Mutations in a nanobody designed against PmgR

Target, PmgR from Enterobacteriaceae: MWPFRRKYHYWLITFVTPTGGIRHVITRYRNKRLTLARILQAAIGEGLDTNCVVLPPSYLGKMTEAQANTEL

Starting nanobody, numbered sequentially along its chain: QWQLVESGGGLVQAGGSLRLSCTASGFFSGALGTGWYRQTAGNEREWVAFIFIDGAIQYADSVKGRFTISRDNAKNTVYLQMNSLKPEDTAVYYCAARAIIGARIISYWGQGTPVTVSS

Structure prediction before any mutation:
């Protein structure tokens, strides 16, 4: 069977802004690695600029986009 | 001392094209990528495009399909090809290299290159 339902590895990345605000970002990748470049990608996509602190990320699991839209 | 030098800005008519260059002088091993930001008077800097050290590329929605970012690693240079320019693209364009050091997101900025798109 062709893989008609691609699965991705989902991560919760948490940023603390300079004013003390907390931003949670859910992002996904084709492999399980969460690199510093990917963390920066998530920050840029959320409009988060310099001086944010990145808290330890949480792995959410491997799932389809449909599953993620229902469950996350 | 390590720095970023932008070039290629200028005056262009709507519908025209410009290519911006950003060259790093020296070596910065901590950078996770380099990108372009722009700023209009009275507004905060806005992200435009970013190319990561792993080759991933992101664009702001307002420039997708019109702007292309690329990198020449041999020259330590990142390019922004700007096509189908609109008056709304008028801004000072800044090159930035970005890193995460000690869990902090840090940016290093160039001096900026002005771009004016006339009607």
């Amino acid at each position: 069977m062709w893989p008609f339902r691609r699965k991705y590895h989902y991560w919760l990345i948490t940023f603390v802004t300079p004013t003390g605000g907390i931003r949670h970002v859910i992002t996904r990748y084709r492999n399980k690695r969460l690199t510093l470049a990917r963390i920066l990608q998530a920050a840029i996509g959320e409009g988060l600029d310099t001086n944010c602190v990145v808290l330890p990320p949480s792995y959410l699991g491997k799932m389809t986009e449909a599953q993620a839209n229902t469950e996350l | 001392q390590w720095q970023l030098v932008e070039s290629g800005g200028g005056l262009v008519q709507a519908g025209g094209s410009l290519r911006l260059s950003c060259t790093a002088s020296g070596f910065f091993s901590g950078a996770l990528g380099t990108g372009w930001y722009r700023q209009t008077a009275g507004n905060e800097r806005e992200w435009v495009a970013f190319i990561f050290i792993d080759g991933a590329i992101q664009y702001a929605d307002s420039v997708k399909g019109r702007f292309t970012i690329s990198r020449d690693n041999a020259k330590n240079t990142v390019y922004l090809q700007m096509n189908s320019l609109k008056p709304e693209d008028t801004a000072v364009y800044y090159c930035a290299a970005r890193a995460i050091i000690g869990a902090r997101i840090i940016s290093y900025w160039g001096q900026g290159t002005p771009v004016t798109v006339s009607s």

All structures and binding outcomes here are computed predictions, and none has been measured.

1. Is the S107Q mutant a stronger or weaker binder than the starting nanobody, our first template? Prediction: Much weaker. In the template, S107 of CDR3 only grazes target T50. With glutamine there, the nanobody cannot be placed on PmgR with any certainty. The longer side chain may lack room, though there are no reliable new contacts to confirm this.

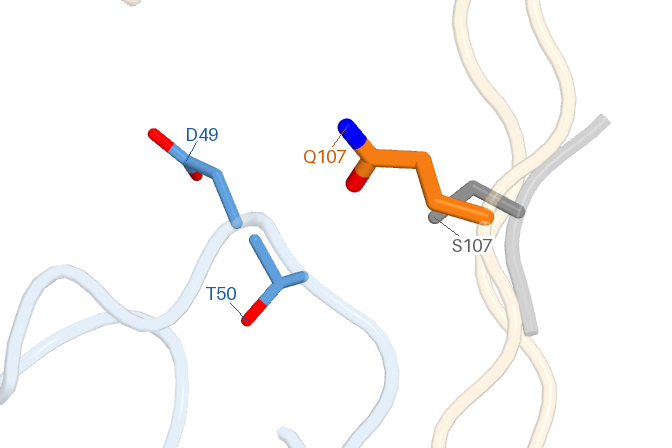
S107Q beside target D49 and T50, with the old side chain in gray, the new one in orange and target residues in blue. These views use one predicted model apiece and draw its polar contacts as dashes; the text goes by what most predictions agree on, which may be fewer bonds.

2. Will PmgR be bound less tightly after I100V? Prediction: No, about equally tightly. I100 in CDR3 rests against L36, I39 and L40 on a target helix, while the shorter valine reaches only L36. Elsewhere, nanobody W109 meets target D49, and nanobody Q58 leaves target Q41. A slightly smaller hydrophobic side chain seems tolerable here, but the template keeps isoleucine.

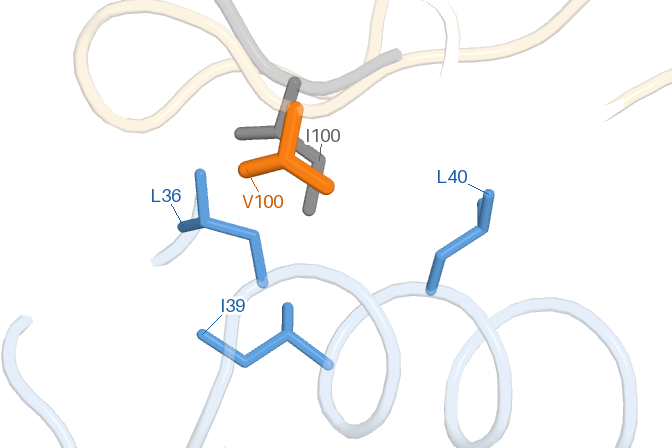
I100V with target L36, I39 and L40.

3. True or false: the Q58G mutant would outperform the template in binding PmgR. Prediction: False, it would underperform. Q58 in CDR2 lies against Q41 of the target helix, and glycine makes no lasting contact. A new hydrogen bond from nanobody S107 to target T50 apparently does not compensate, suggesting that position 58 benefits from a side chain that reaches the helix.

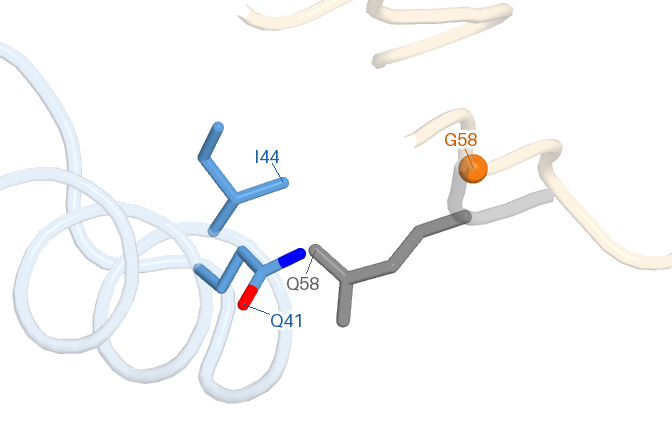
Q58G near target Q41 and I44.

4. Is the double mutant A103M and R104F a stronger binder? Prediction: No, it binds about as well. In CDR3, M103 keeps alanine's backbone hydrogen bond with target V54 and adds contact with target V53 and L55. F104 touches target V53, as arginine does. Nanobody Y37 and W109 also reach target D49, and nanobody I105 leans on target C52. The extra contacts bring no clear predicted gain, and neither mutation is kept.

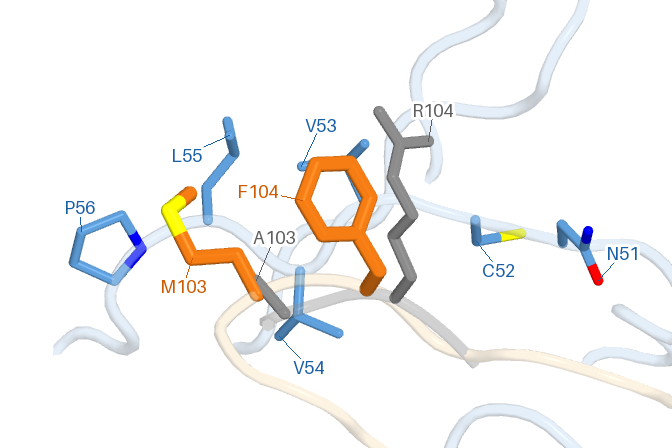
A103M and R104F along target residues N51 to P56.

5. Is the R98L mutant a stronger or weaker binder than the template? Prediction: Much stronger. R98 in CDR3 sits against target L40, and leucine holds that contact while adding target D49. Hydrogen bonds appear from nanobody Y37 to target D49 and from nanobody D54 and Q58 to target Q41, although nanobody F50 and I100 lose target L40. A nonpolar side chain probably suits this hydrophobic patch better than a charge that is costly to bury. The R98L mutant becomes the template.

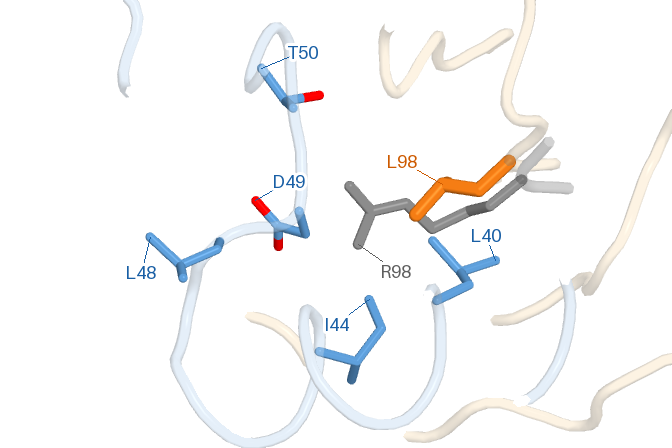
R98L among target L40, I44, L48, D49 and T50.

6. Will PmgR be bound less tightly after I105Q? Prediction: Yes, far less tightly. I105 in CDR3 nestles among target F15, L40, D49 and V54, while its backbone hydrogen-bonds to the target strand at N51 and C52. The mutant has no dependable modelled complex. The likely cause is a polar amide that gives up its water without finding good partners in a largely hydrophobic pocket.

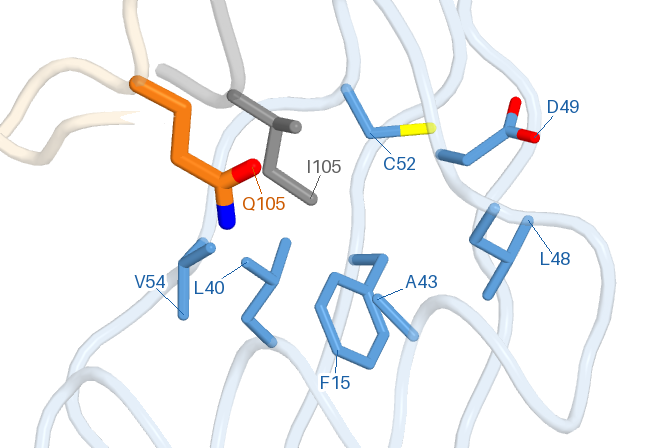
I105Q laid onto the template's pose, with target F15, L40, D49, C52 and V54.

7. True or false: the A103I mutant would bind PmgR better than the template. Prediction: False, it would bind worse. Isoleucine preserves this CDR3 position's backbone hydrogen bond with target V54 and adds contact with target V53. The contacts do not explain the decline, and the template keeps alanine.

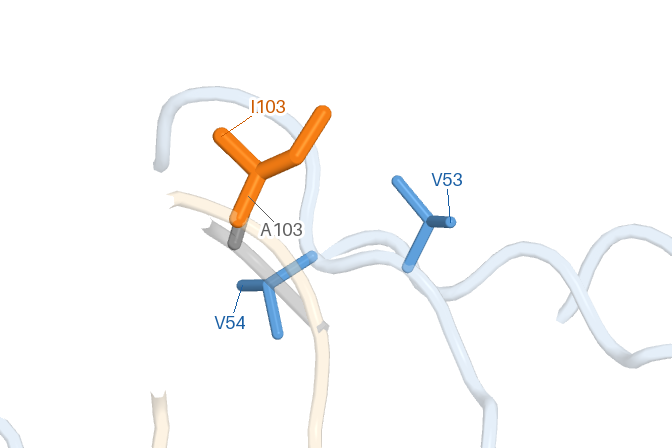
A103I next to target V53 and V54.

8. Is the I105R mutant a stronger binder? Prediction: No, it is a much weaker one. Arginine replaces the isoleucine lodged against target F15, L40 and V54, and no convincing bound arrangement emerges. Although the acidic target D49 is close by, a long, charged side chain appears to suit the pocket as poorly as glutamine does.

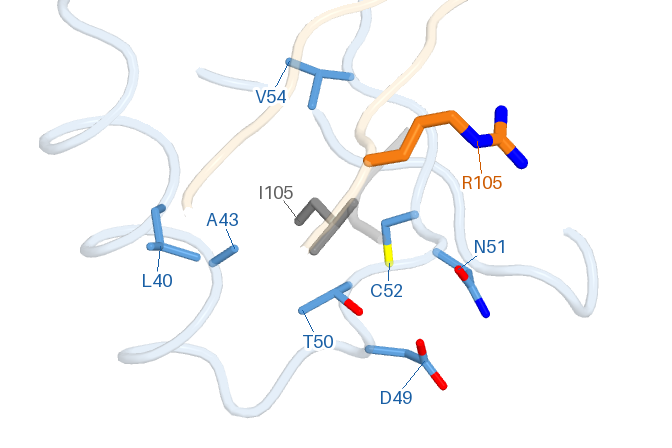
I105R with target L40, A43, D49, C52 and V54.

9. Is the mutant with R104F alone a stronger or weaker binder than the template? Prediction: Weaker. R104 in CDR3 lies along target N51 and hydrogen-bonds to its backbone. Phenylalanine touches target N51 and V53 but cannot make that bond. Nanobody Y37 and L98 also lose target D49, while nanobody L98 and I100 gain helix contacts. The missing bond may matter: the starting nanobody lacks it, which could be why R104F is tolerated there alongside A103M.

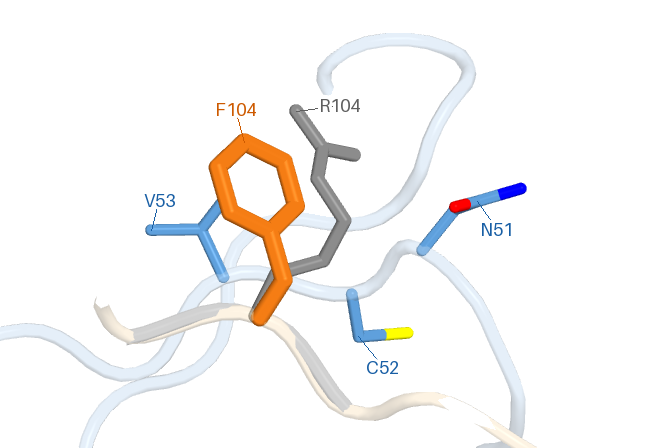
R104F beside target N51, C52 and V53.

10. Will PmgR be bound less tightly after A56L? Prediction: No, about as tightly. Alanine and leucine at this CDR2 position both touch target Q41. Nanobody F50 regains target L40, but nanobody D54 and Q58 lose their hydrogen bonds to target Q41. These changes may roughly cancel, and the template stays as it is.

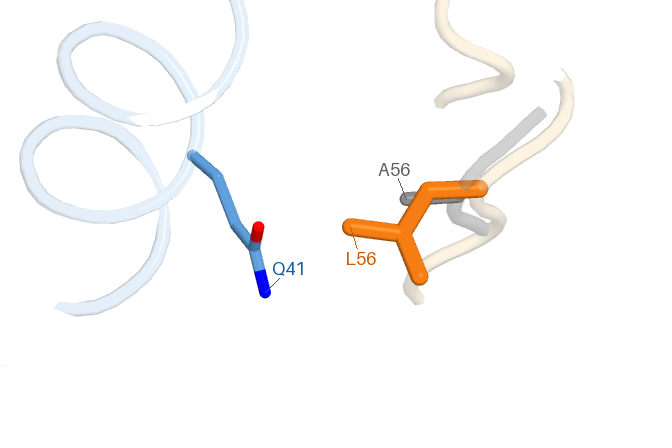
A56L next to target Q41.

11. True or false: the double mutant I100F and I105T would outperform the template. Prediction: False, it would fall far short. In the template's CDR3, I100 contacts target L36 and I39, and I105 fills the pocket by target F15. The mutant's placement is too uncertain to read contacts from. The smaller, more polar threonine is a plausible cause, given the other mutations at 105, but the bulky F100 may also contribute.

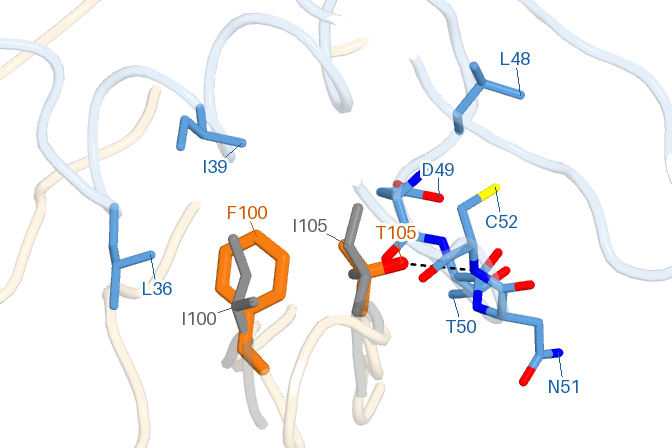
I100F and I105T with target L36, I39 and L48 to C52.

12. Is the S107G mutant a stronger binder? Prediction: Yes, stronger. In the current template, S107 of CDR3 hydrogen-bonds to target T50, which glycine only brushes. Nanobody I100 regains target L40, while nanobody Y37 and L98 lose target D49 and nanobody I105 loses target V54. The contacts alone do not account for the gain, but glycine's small size or flexibility may let the loop settle more comfortably. S107G joins R98L in the template.

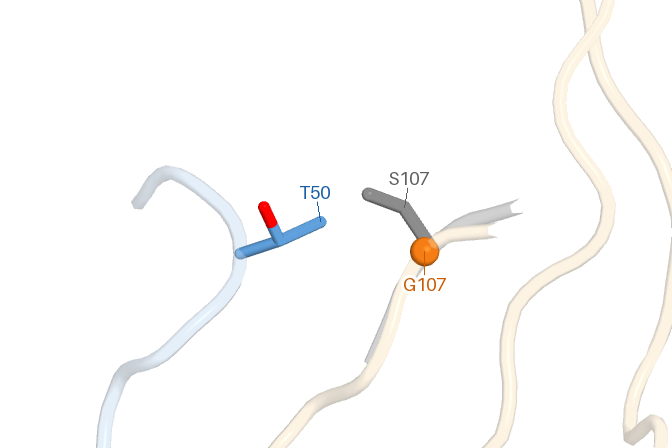
S107G beside target T50.

13. Is the L98Q mutant a stronger or weaker binder than the template? Prediction: Much weaker. Glutamine trades leucine's contact with target L40 for a hydrogen bond to the backbone of target D49, and nanobody I105 loses target L40 as well. Together with the result for arginine, this suggests that CDR3 position 98 needs hydrophobic packing more than a polar partner.

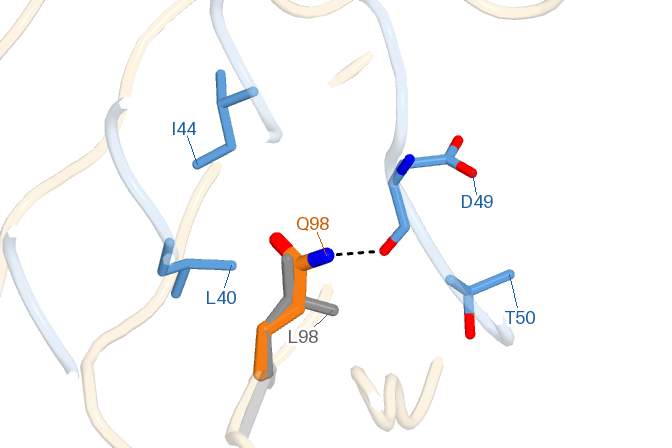
L98Q among target L40, I44, D49 and T50.

14. Will PmgR be bound less tightly after I105A? Prediction: Yes, far less tightly. The template's I105 contacts target F15, L40 and T50 and pairs its backbone with target N51 and C52. With alanine, no trustworthy binding position is found. Being nonpolar is evidently not enough, perhaps because a lone methyl group leaves most of the pocket empty.

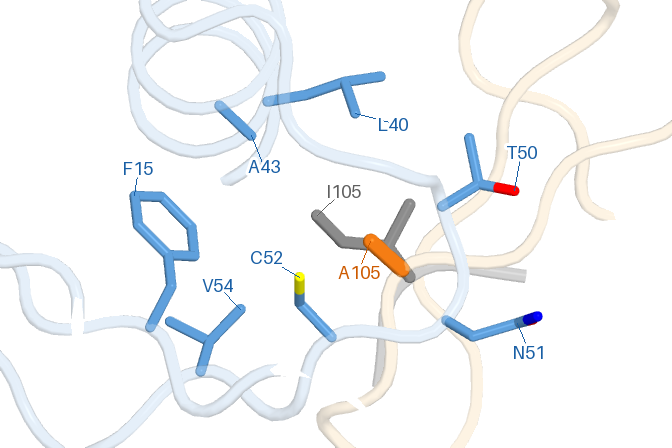
I105A with target F15, L40, T50, N51 and C52.

15. True or false: the G107Y mutant would outperform the template in binding PmgR. Prediction: False, it would underperform by a wide margin. Where glycine hardly meets the target, tyrosine presses on target D49 and T50 and makes hydrogen bonds with target L48 and N51. However, nanobody I105 exchanges target T50 for V54 and loses its backbone bond with target N51. Bulk at 107 may therefore disturb the pairing of CDR3 with the target strand.

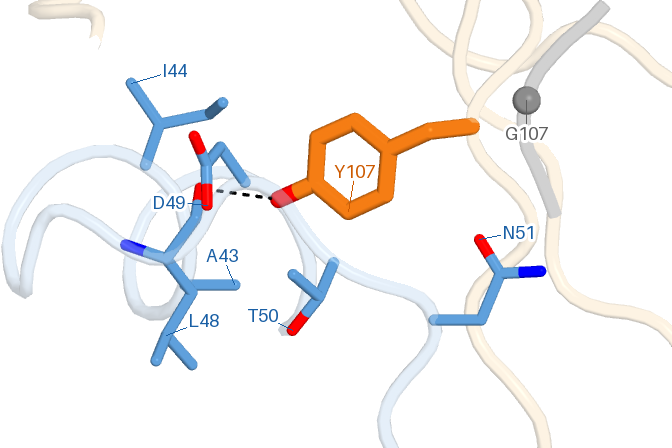
G107Y near target L48, D49, T50 and N51.

16. Is the double mutant A31I and Q58I a stronger binder? Prediction: Yes, stronger. Position 31 in CDR1 has no persistent target contact with either residue. In CDR2, I58 keeps glutamine's contact with target Q41 and adds target I44, while nanobody framework residue W47 gains target G45. Better hydrophobic coverage of the helix is a reasonable explanation, but neither mutation is tested alone, so the credit belongs to the pair. Both enter the template.

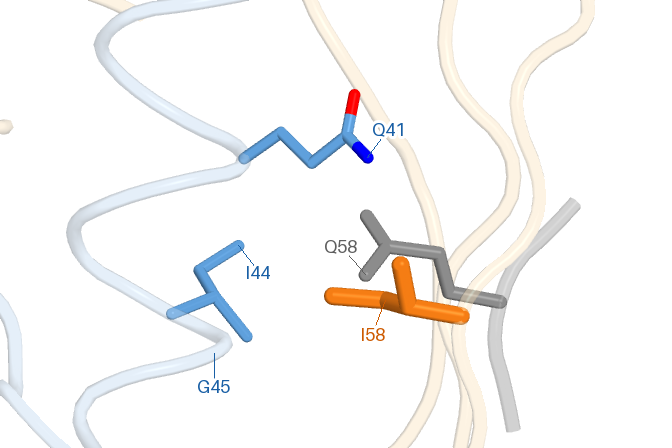
Q58I with target Q41, I44 and G45.

17. Is the double mutant F52L and I105Y a stronger or weaker binder than the template? Prediction: Much weaker. F52 in CDR2 spans target L40, Q41 and I44, of which leucine retains only Q41. Y105 in CDR3 keeps the backbone pairing and gains packing against target A43, L48, D49 and C52, but loses target F15. Nanobody R104 also lets go of target N51. Thinner coverage of the helix, an oversized ring in the pocket, or both could be responsible.

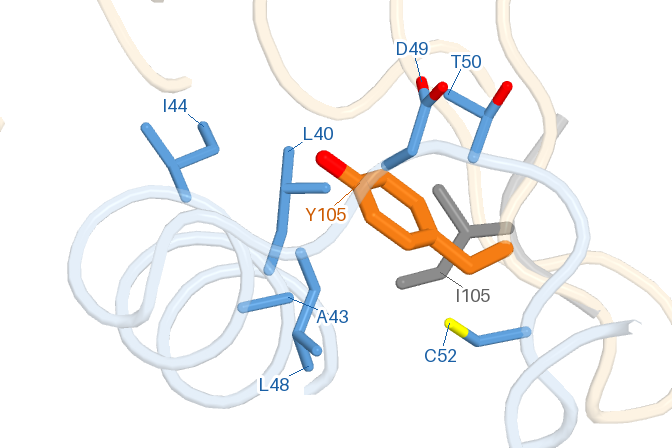
I105Y among target L40, A43, L48, D49, T50 and C52.

18. Will PmgR be bound less tightly after G107A? Prediction: Yes, less tightly. Like glycine, alanine at this CDR3 position only skims target T50. In the nanobody framework, however, R45 loses its salt bridge with target D49, and W47 loses both its hydrogen bond to target I44 and its contact with target G45. New contacts from nanobody Y37, F50 and F52 do not seem to compensate. Even a methyl group may shift how the nanobody sits, and glycine stays.

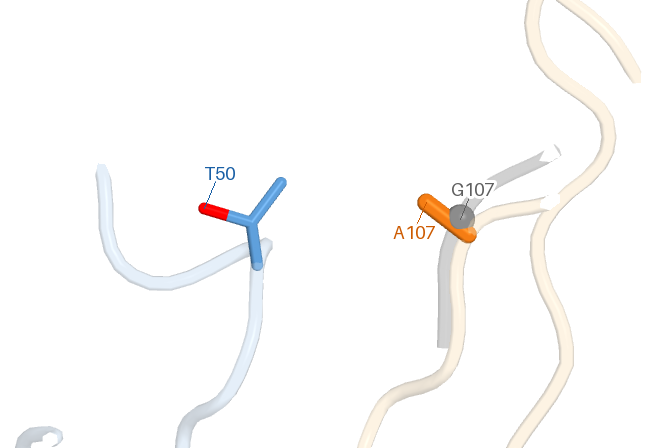
G107A beside target T50.

The best design in the series carries A31I, Q58I, R98L and S107G. Its interface is modelled with confidence, and it is predicted to bind much more strongly than the starting nanobody.

Final sequence: QWQLVESGGGLVQAGGSLRLSCTASGFFSGILGTGWYRQTAGNEREWVAFIFIDGAIIYADSVKGRFTISRDNAKNTVYLQMNSLKPEDTAVYYCAALAIIGARIIGYWGQGTPVTVSS

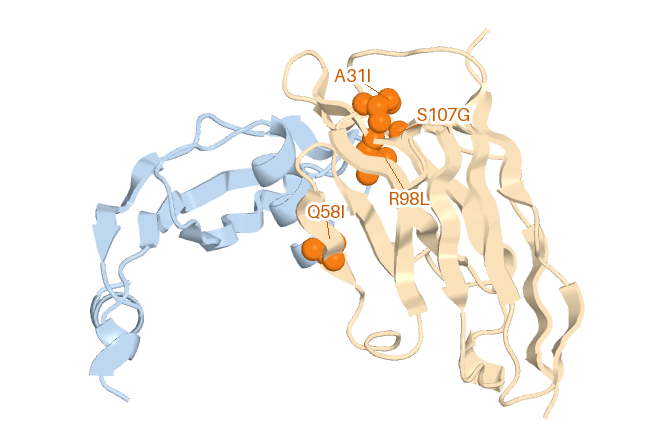
The whole final complex, with PmgR in pale blue, the nanobody in pale orange and the side chains that differ from the start as orange spheres.

What does PmgR want from a binder? The predictions favor hydrophobic coverage of the target helix at L36, I39, L40 and I44, supplied by nanobody L32, W47, F50, F52, I58, L98 and I100. At position 98, leucine is strongly preferred to arginine or glutamine. Position 100 accepts isoleucine or valine. Position 58 does better with a side chain that reaches the helix, and isoleucine is favored there when accompanied by A31I.

The predictions also favor a CDR3 that pairs with the target strand, through backbone hydrogen bonds from nanobody A103 to target V54 and from nanobody I105 to target N51 and C52. The I105 side chain appears to anchor this arrangement between target F15 and L40. Around it, the preferred residues are a small alanine at 103, a hydrogen-bonding arginine at 104 and glycine at 107.

The changes to avoid, according to these predictions, are polar or charged residues at 98 and 105, a much smaller side chain at 105, and bulk at 107. Threonine and tyrosine at 105 are also suspect, although each appears only in a double mutant. Additional contacts alone are a poor guide to predicted binding, which seems to depend more on whether each side chain has the size and polarity to suit its site.